# Tuning a nanobody against a CoA-binding domain protein

The starting design was a 114-residue nanobody modelled against a CoA-binding domain-containing protein from Gemmataceae, possibly just one domain of it. All structures and effects on binding described here were computed, and none was measured. Residues are numbered sequentially along each chain, not by an antibody scheme.

Target sequence: MAQPTIAIIGASADRAKFSNKAIRAYLKAGYTVYPVHPTATTIEGLTVYPNVAALPVSQLDRASLYLPPAIGVTVLPDLAKLQIGELYLNPGADGPEVIAKAQELGLNALQACSLIAAGFHDDPDA

Starting nanobody: QVQLQESGGGLVQAGGSLRLSCAASGSPLKFFFTGWYRQAPGKQREFVAISDDEDAEYAGSVKGRFTISRDNAKNTVYLQMNSLEPEDTAVYYCNVYTPSQHYWGQGTQVTVSA

Structure prediction before any mutation:
Amino acid sequence: MAQPTIAIIGASADRAKFSNKAIRAYLKAGYTVYPVHPTATTIEGLTVYPNVAALPVSQLDRASLYLPPAIGVTVLPDLAKLQIGELYLNPGADGPEVIAKAQELGLNALQACSLIAAGFHDDPDA
Amino acid sequence: QVQLQESGGGLVQAGGSLRLSCAASGSPLKFFFTGWYRQAPGKQREFVAISDDEDAEYAGSVKGRFTISRDNAKNTVYLQMNSLEPEDTAVYYCNVYTPSQHYWGQGTQVTVSA
């Protein structure tokens, strides 16, 4: 049986960062997790992909954005090339330009915390 | 049901400081992500800060000047705002992320004069 899939865009190796907490939460929730970061190679023992175009899949159940709006808006065209169930625009990534572009591209964008969506309301290791 | 009430806003000169408070009732804040957003006249609401009980993240424009914190015994979240600039003028809203829904306060006005 295939596990559900999520891409964490703006991943971080810093365990105090919410994008790192999300990686750990989704691993605990039984997801296959694809971290995306331009220069890191390994985060939480997972292979990191340098950009969305490099992801080894054509579809994702979820994508979760942890980028400042000016950067996050530039990633959306590549996400739109995938079949994505839900796109989470987390606090800090949920700028109006990102929301507007996601709507334009037909992405199913939600202004929501992807940690909450995984069933965690604090640090998954706390 | 969570109810949130902000206070501590006001008029301050550039370079000054204010501390905003957000008192919560209905549920303990200790178990939830809490945050601050702001809305300047004619602009859309924008992110300021988010925290859980241990860690916090900030918008780039406020990092190093603003600090989010909480007092779980008083069920209150705070935003300490230092080195205020006229561009910080806005209505500030606290919010709480719970499994059932996202709660917002009524807002408190902060005005920073040159």

The nanobody sat against the target with all three CDRs and part of its framework. In CDR1, Phe33 lay among target residues including Phe18, Cys113, Leu115, Ile116 and His121. In CDR2, Ile50 packed against the target's Phe18 and Pro91, while Asp52 and Asp55 formed salt bridges with its Lys21. Framework Phe47 and CDR3 Tyr97 also rested on that proline.

## 1. F31R and T98R

Mutating Phe31 in CDR1 and Thr98 in CDR3 to arginine gave stronger predicted binding. Phe31 had made a backbone hydrogen bond to the target's His121, whereas Arg31 only grazed His121 and Asp122. Position 98 brushed the target's Ile116 before and after. These contacts did not explain the gain, although positive charge may have suited the target's aspartate-rich tail. Both mutations were kept, with neither tested alone.

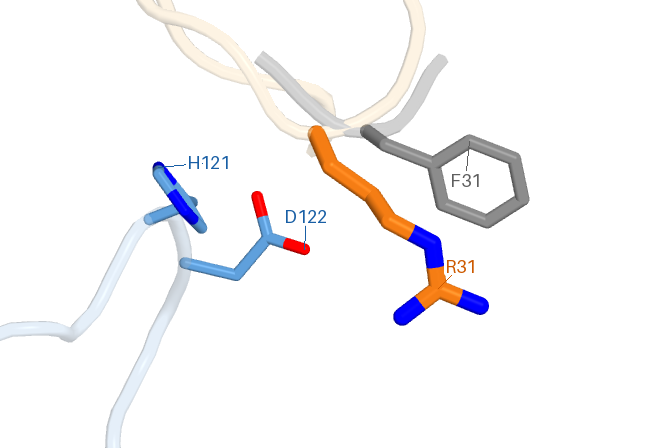
F31R beside target His121 and Asp122, with the old side chain in gray, the new one in orange and target residues in blue. The close-ups each come from a single predicted structure, whose polar contacts are dashed; only those that persist from model to model count as bonds in the text.

## 2. P99R and Q101G

With P99R and Q101G in CDR3, computed binding went up. Pro99 had packed against the target's Ile116, and Arg99 did the same while adding a hydrogen bond to its backbone. Position 101 had no lasting target contact either way. The new bond may have helped, but so might a more flexible loop. Both mutations were carried forward.

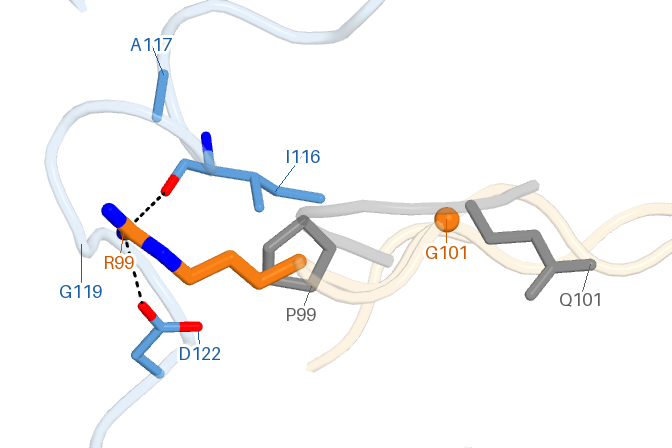
P99R and Q101G with target Ile116, Ala117, Gly119 and Asp122.

## 3. D55L

D55L in CDR2 left predicted binding about the same. Asp55 had touched the target's Ala16 and Phe18 and paired with its Lys21. Leucine lost the salt bridge but packed against all three, while binder Arg98 gained a salt bridge to target Asp125. The charge at 55 therefore seemed replaceable. The best design so far was unchanged.

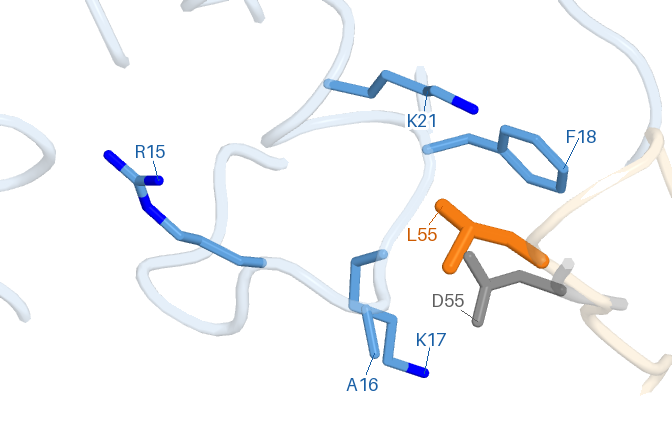
D55L near target Ala16, Lys17, Phe18 and Lys21.

## 4. R31L and Y97H

Combining R31L in CDR1 with Y97H in CDR3 produced a far poorer predicted binder. In the best design so far, Arg31 made a backbone hydrogen bond to the target's His121 and Tyr97 lay against its Pro91. The variant could not be placed reliably, so its contacts were unknown. Losing the charge or the larger aromatic ring could have been responsible, and both mutations were dropped.

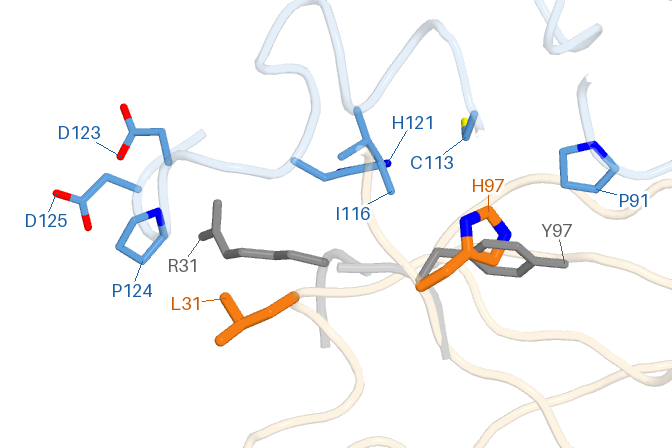
R31L and Y97H overlaid on the earlier design's pose, with target residues including Pro91, Ile116 and His121.

## 5. F32L

F32L in CDR1 made no appreciable difference to computed binding. Phe32 had only skimmed the target's His121, and leucine similarly skimmed Asp122, suggesting that the ring contributed little at this stage. Phenylalanine stayed.

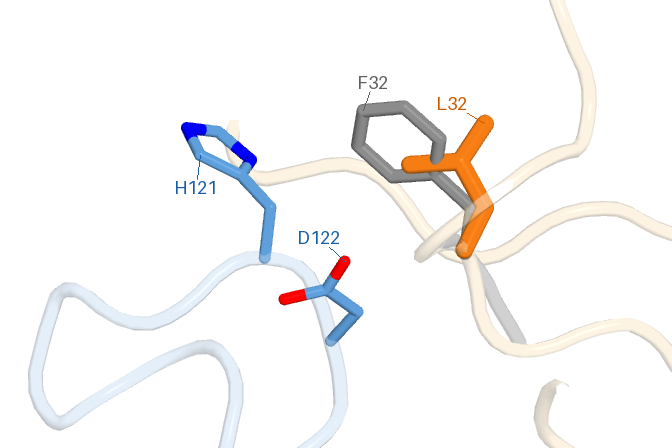
F32L next to target His121 and Asp122.

## 6. D55S

The D55S variant was level with the best design so far by the score. Serine replaced the salt bridge with hydrogen bonds to the target's Lys21 and Ala16 backbone, and still touched Phe18. Elsewhere, binder Arg31 gained a backbone hydrogen bond with target Asp122, while binder Arg99 lost its bond to Ile116. Gains and losses apparently balanced, and the mutation was not adopted in this round.

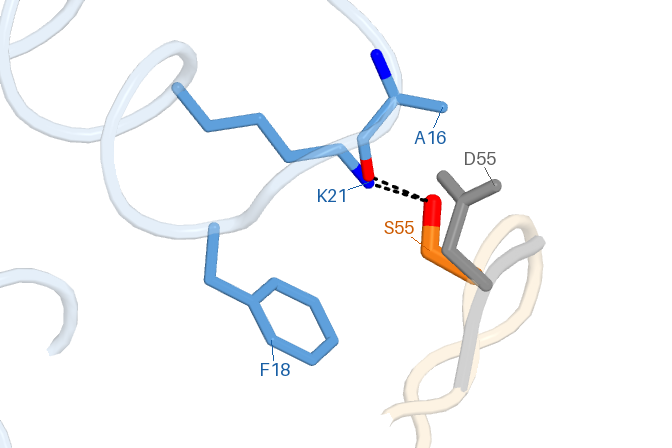
D55S with target Ala16, Phe18 and Lys21.

## 7. D52W

D52W in CDR2 was predicted to impair binding severely. Tryptophan kept contact with the target's Phe18 and reached Phe120, but gave up the salt bridge to Lys21. Extra aromatic contact apparently could not make up for the lost charge pair, or the bulky ring fitted poorly. Asp52 was retained.

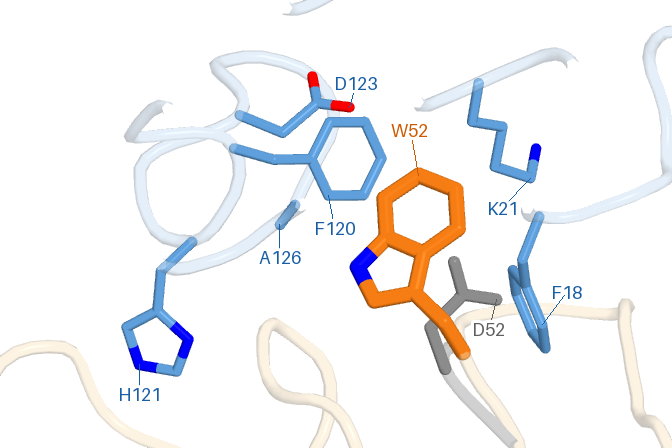
D52W among target residues including Phe18, Lys21 and Phe120.

## 8. F33Y and R99L

Predicted binding was much weaker with F33Y in CDR1 and R99L in CDR3. Tyr33 kept most of the phenylalanine's contacts but lost the target's Phe18, perhaps because its hydroxyl was awkward in a largely nonpolar pocket. Leu99 still touched the target's Ile116, but its side chain could not hydrogen-bond to the backbone there. Either change could have caused the fall, and neither was kept.

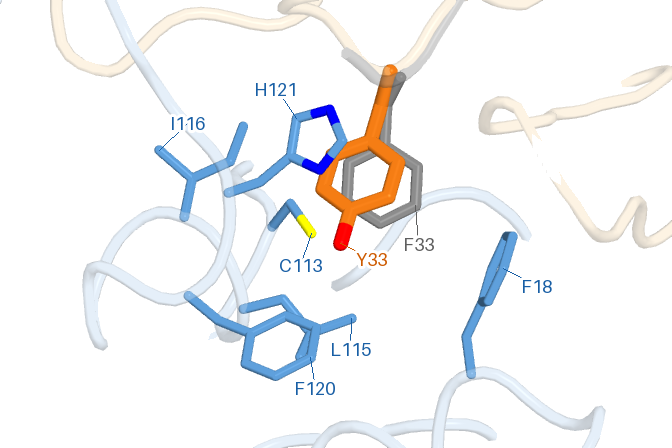
F33Y amid target Phe18, Cys113, Leu115, Ile116, Phe120 and His121.

## 9. F33W

F33W alone sent computed binding sharply down. Phe33 had nestled among the target's Phe18, Cys113, Leu115, Ile116 and His121, but no dependable binding arrangement emerged with tryptophan. The pocket was plausibly too small for a double ring, and the variant was discarded.

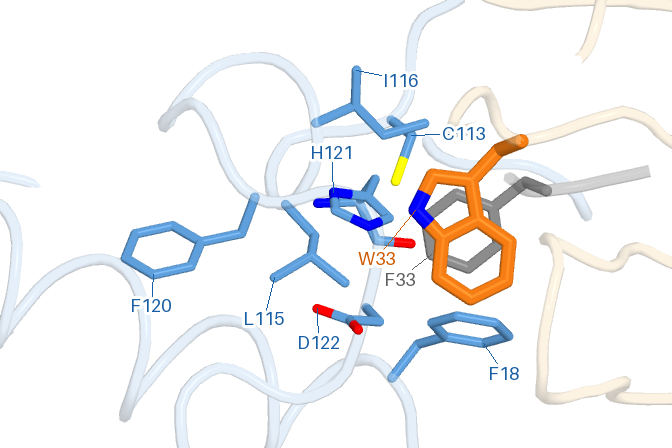
F33W with target residues including Phe18, Cys113, Ile116 and His121.

## 10. R99F

R99F in CDR3 was inferior by the score. Phenylalanine packed against the target's Ile116 and Ala117 but lacked arginine's hydrogen bond to the Ile116 backbone. That bond had also vanished in rounds 3, 5 and 6 without a net cost, so losing positive charge near the acidic tail may have mattered too. Arg99 remained.

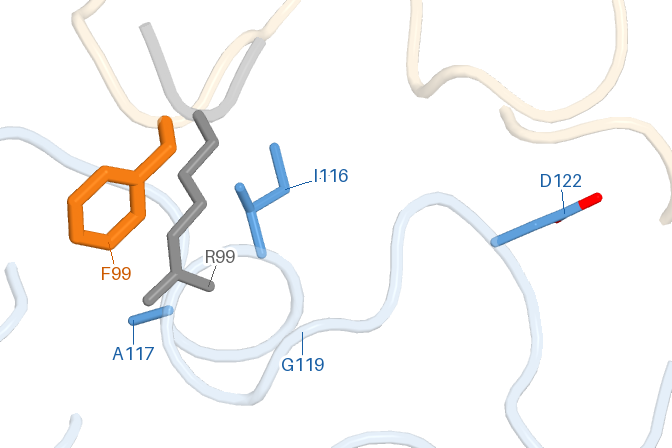
R99F near target Ile116, Ala117, Gly119 and Asp122.

## 11. D55G

D55G weakened predicted binding. Glycine lost the aspartate's salt bridge and its packing against the target's Ala16, leaving only glancing contact with Phe18 and Lys21. Since leucine and serine had been tolerated, the position seemed to need a side chain that engaged this patch, whether charged or not. Glycine may also have loosened the loop, and it was not kept.

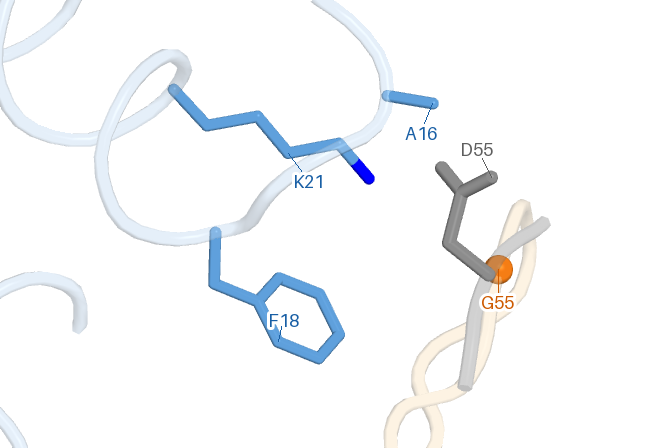
D55G beside target Ala16, Phe18 and Lys21.

## 12. F33L

F33L yielded a better predicted binder. Leucine touched the same target residues as phenylalanine: Phe18, Cys113, Leu115, Ile116 and His121. Nearby, binder Asp55 shifted its packing from the target's Phe18 to Lys21. The contacts alone did not explain the gain, but together with the tryptophan result it suggested a tight pocket that suited a smaller hydrophobic side chain. This became the best design so far.

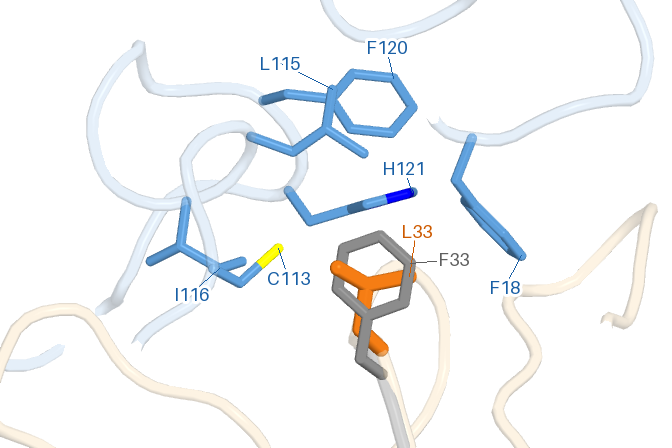
F33L surrounded by target Phe18, Cys113, Leu115, Ile116, Phe120 and His121.

## 13. I50Q and D52N

Together, I50Q and D52N in CDR2 were predicted to impair binding greatly. Ile50 had spanned the target's Phe18 and Pro91, while Asp52 had touched Phe18 and His121 and paired with Lys21. The variant's placement was too uncertain to read new contacts. It had made a hydrophobic position polar and removed a charge, and either could have been costly. Both mutations were dropped.

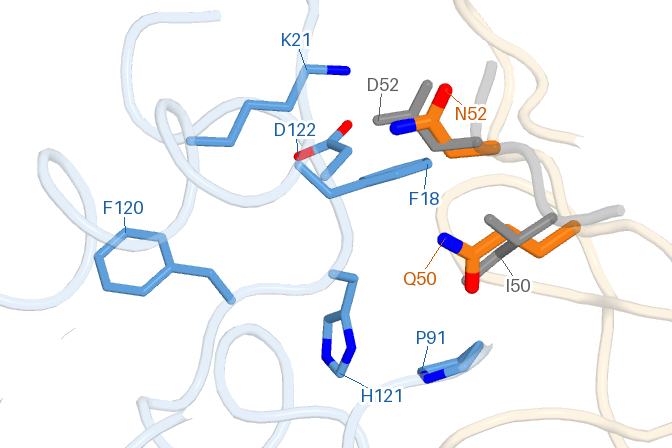
I50Q and D52N with target residues including Phe18, Lys21, Pro91 and His121.

## 14. E54P

Computed binding held roughly steady with E54P in CDR2. Neither glutamate nor proline touched the target consistently, which probably explained the tolerance. Glu54 stayed.

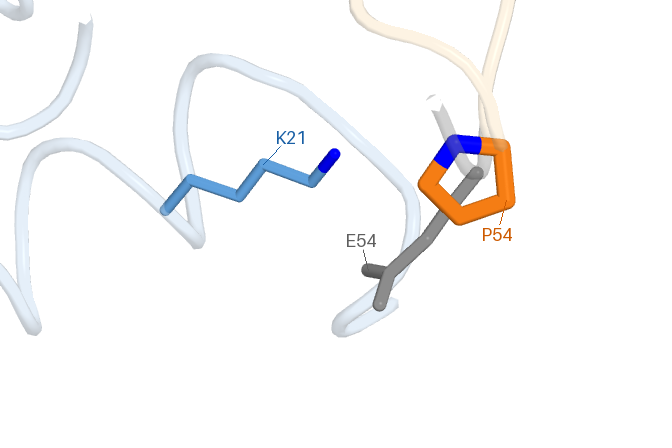
E54P shown with target Lys21.

## 15. D55S

D55S, now tried alongside Leu33, was superior by the score. In place of the aspartate's salt bridge, serine again hydrogen-bonded to the target's Lys21 and Ala16 backbone. It also restored the Phe18 contact lost in round 12, and binder Arg31 moved from the target's His121 to Asp122, gaining a salt bridge and a backbone hydrogen bond. The mutation had been neutral alongside Phe33, so its value appeared to depend on the rest of the interface. It was carried forward.

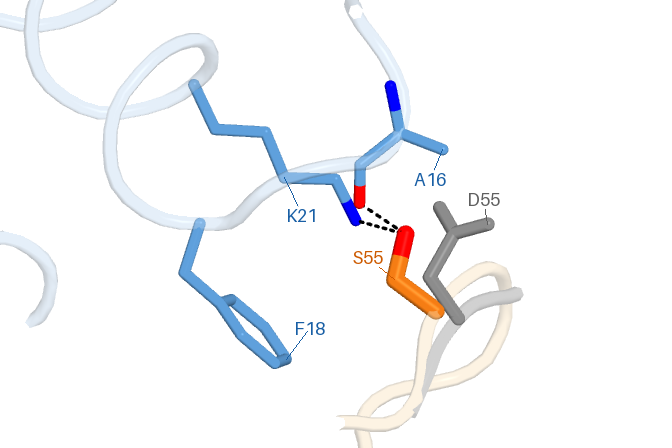
D55S alongside target Ala16, Phe18 and Lys21.

## 16. Y103F

Y103F in CDR3 brought computed binding down. Tyr103 had packed against the target's Pro124 and Asp125 and hydrogen-bonded to the latter. Phenylalanine kept no stable contact, suggesting that the hydroxyl held the ring against the tail. Tyrosine was retained.

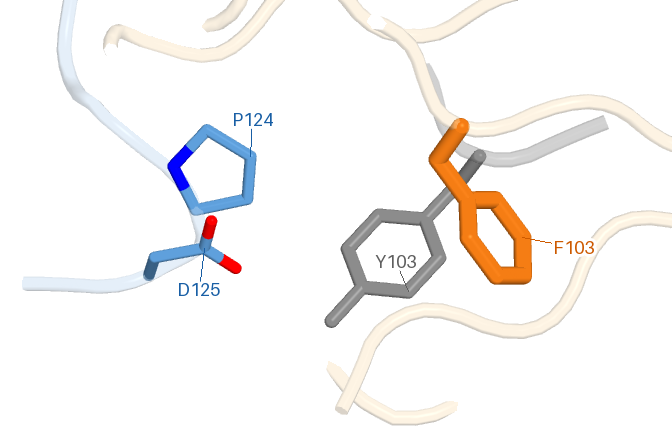
Y103F near target Pro124 and Asp125.

## The final design and what the target favors

The best design overall came from round 15 and carried F31R, F33L, D55S, T98R, P99R and Q101G. Its predicted binding was far stronger than the starting design's, and its interface was modelled with confidence.

Final nanobody: QVQLQESGGGLVQAGGSLRLSCAASGSPLKRFLTGWYRQAPGKQREFVAISDDESAEYAGSVKGRFTISRDNAKNTVYLQMNSLEPEDTAVYYCNVYRRSGHYWGQGTQVTVSA

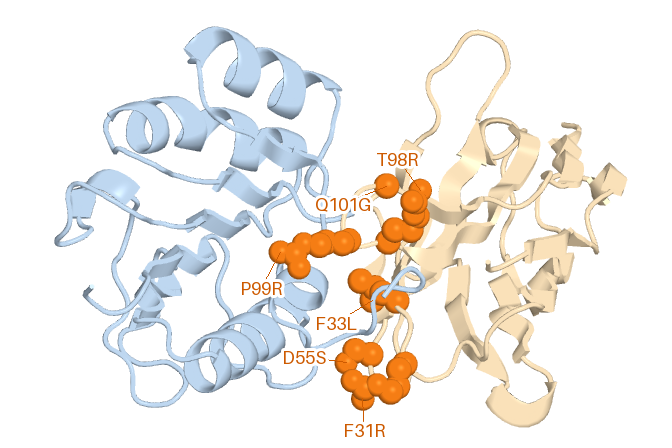
The whole final complex, with the target in pale blue, the binder in pale orange and side chains that differ from the start as orange spheres.

The predictions favored a compact hydrophobic side chain at binder position 33, with leucine best among those tried in the pocket formed by the target's Phe18, Cys113, Ile116 and His121. Binder Phe47, Ile50 and Tyr97 covered the target's Pro91, although none was tested alone. Near the target's Lys21, the preferred arrangement was aspartate at binder position 52 and a small hydrogen-bonding serine at 55, the latter gaining only alongside Leu33.

Toward the target's acidic tail, the favored design offered arginines at 31, 98 and 99, the first two pairing with Asp122 and Asp125, and a tyrosine hydroxyl at 103. Binder positions 32 and 54 tolerated the substitutions tried. The predictions argued against tryptophan at 33 or 52, glycine at 55, phenylalanine at 99 or 103, and the pairs R31L with Y97H, F33Y with R99L, and I50Q with D52N.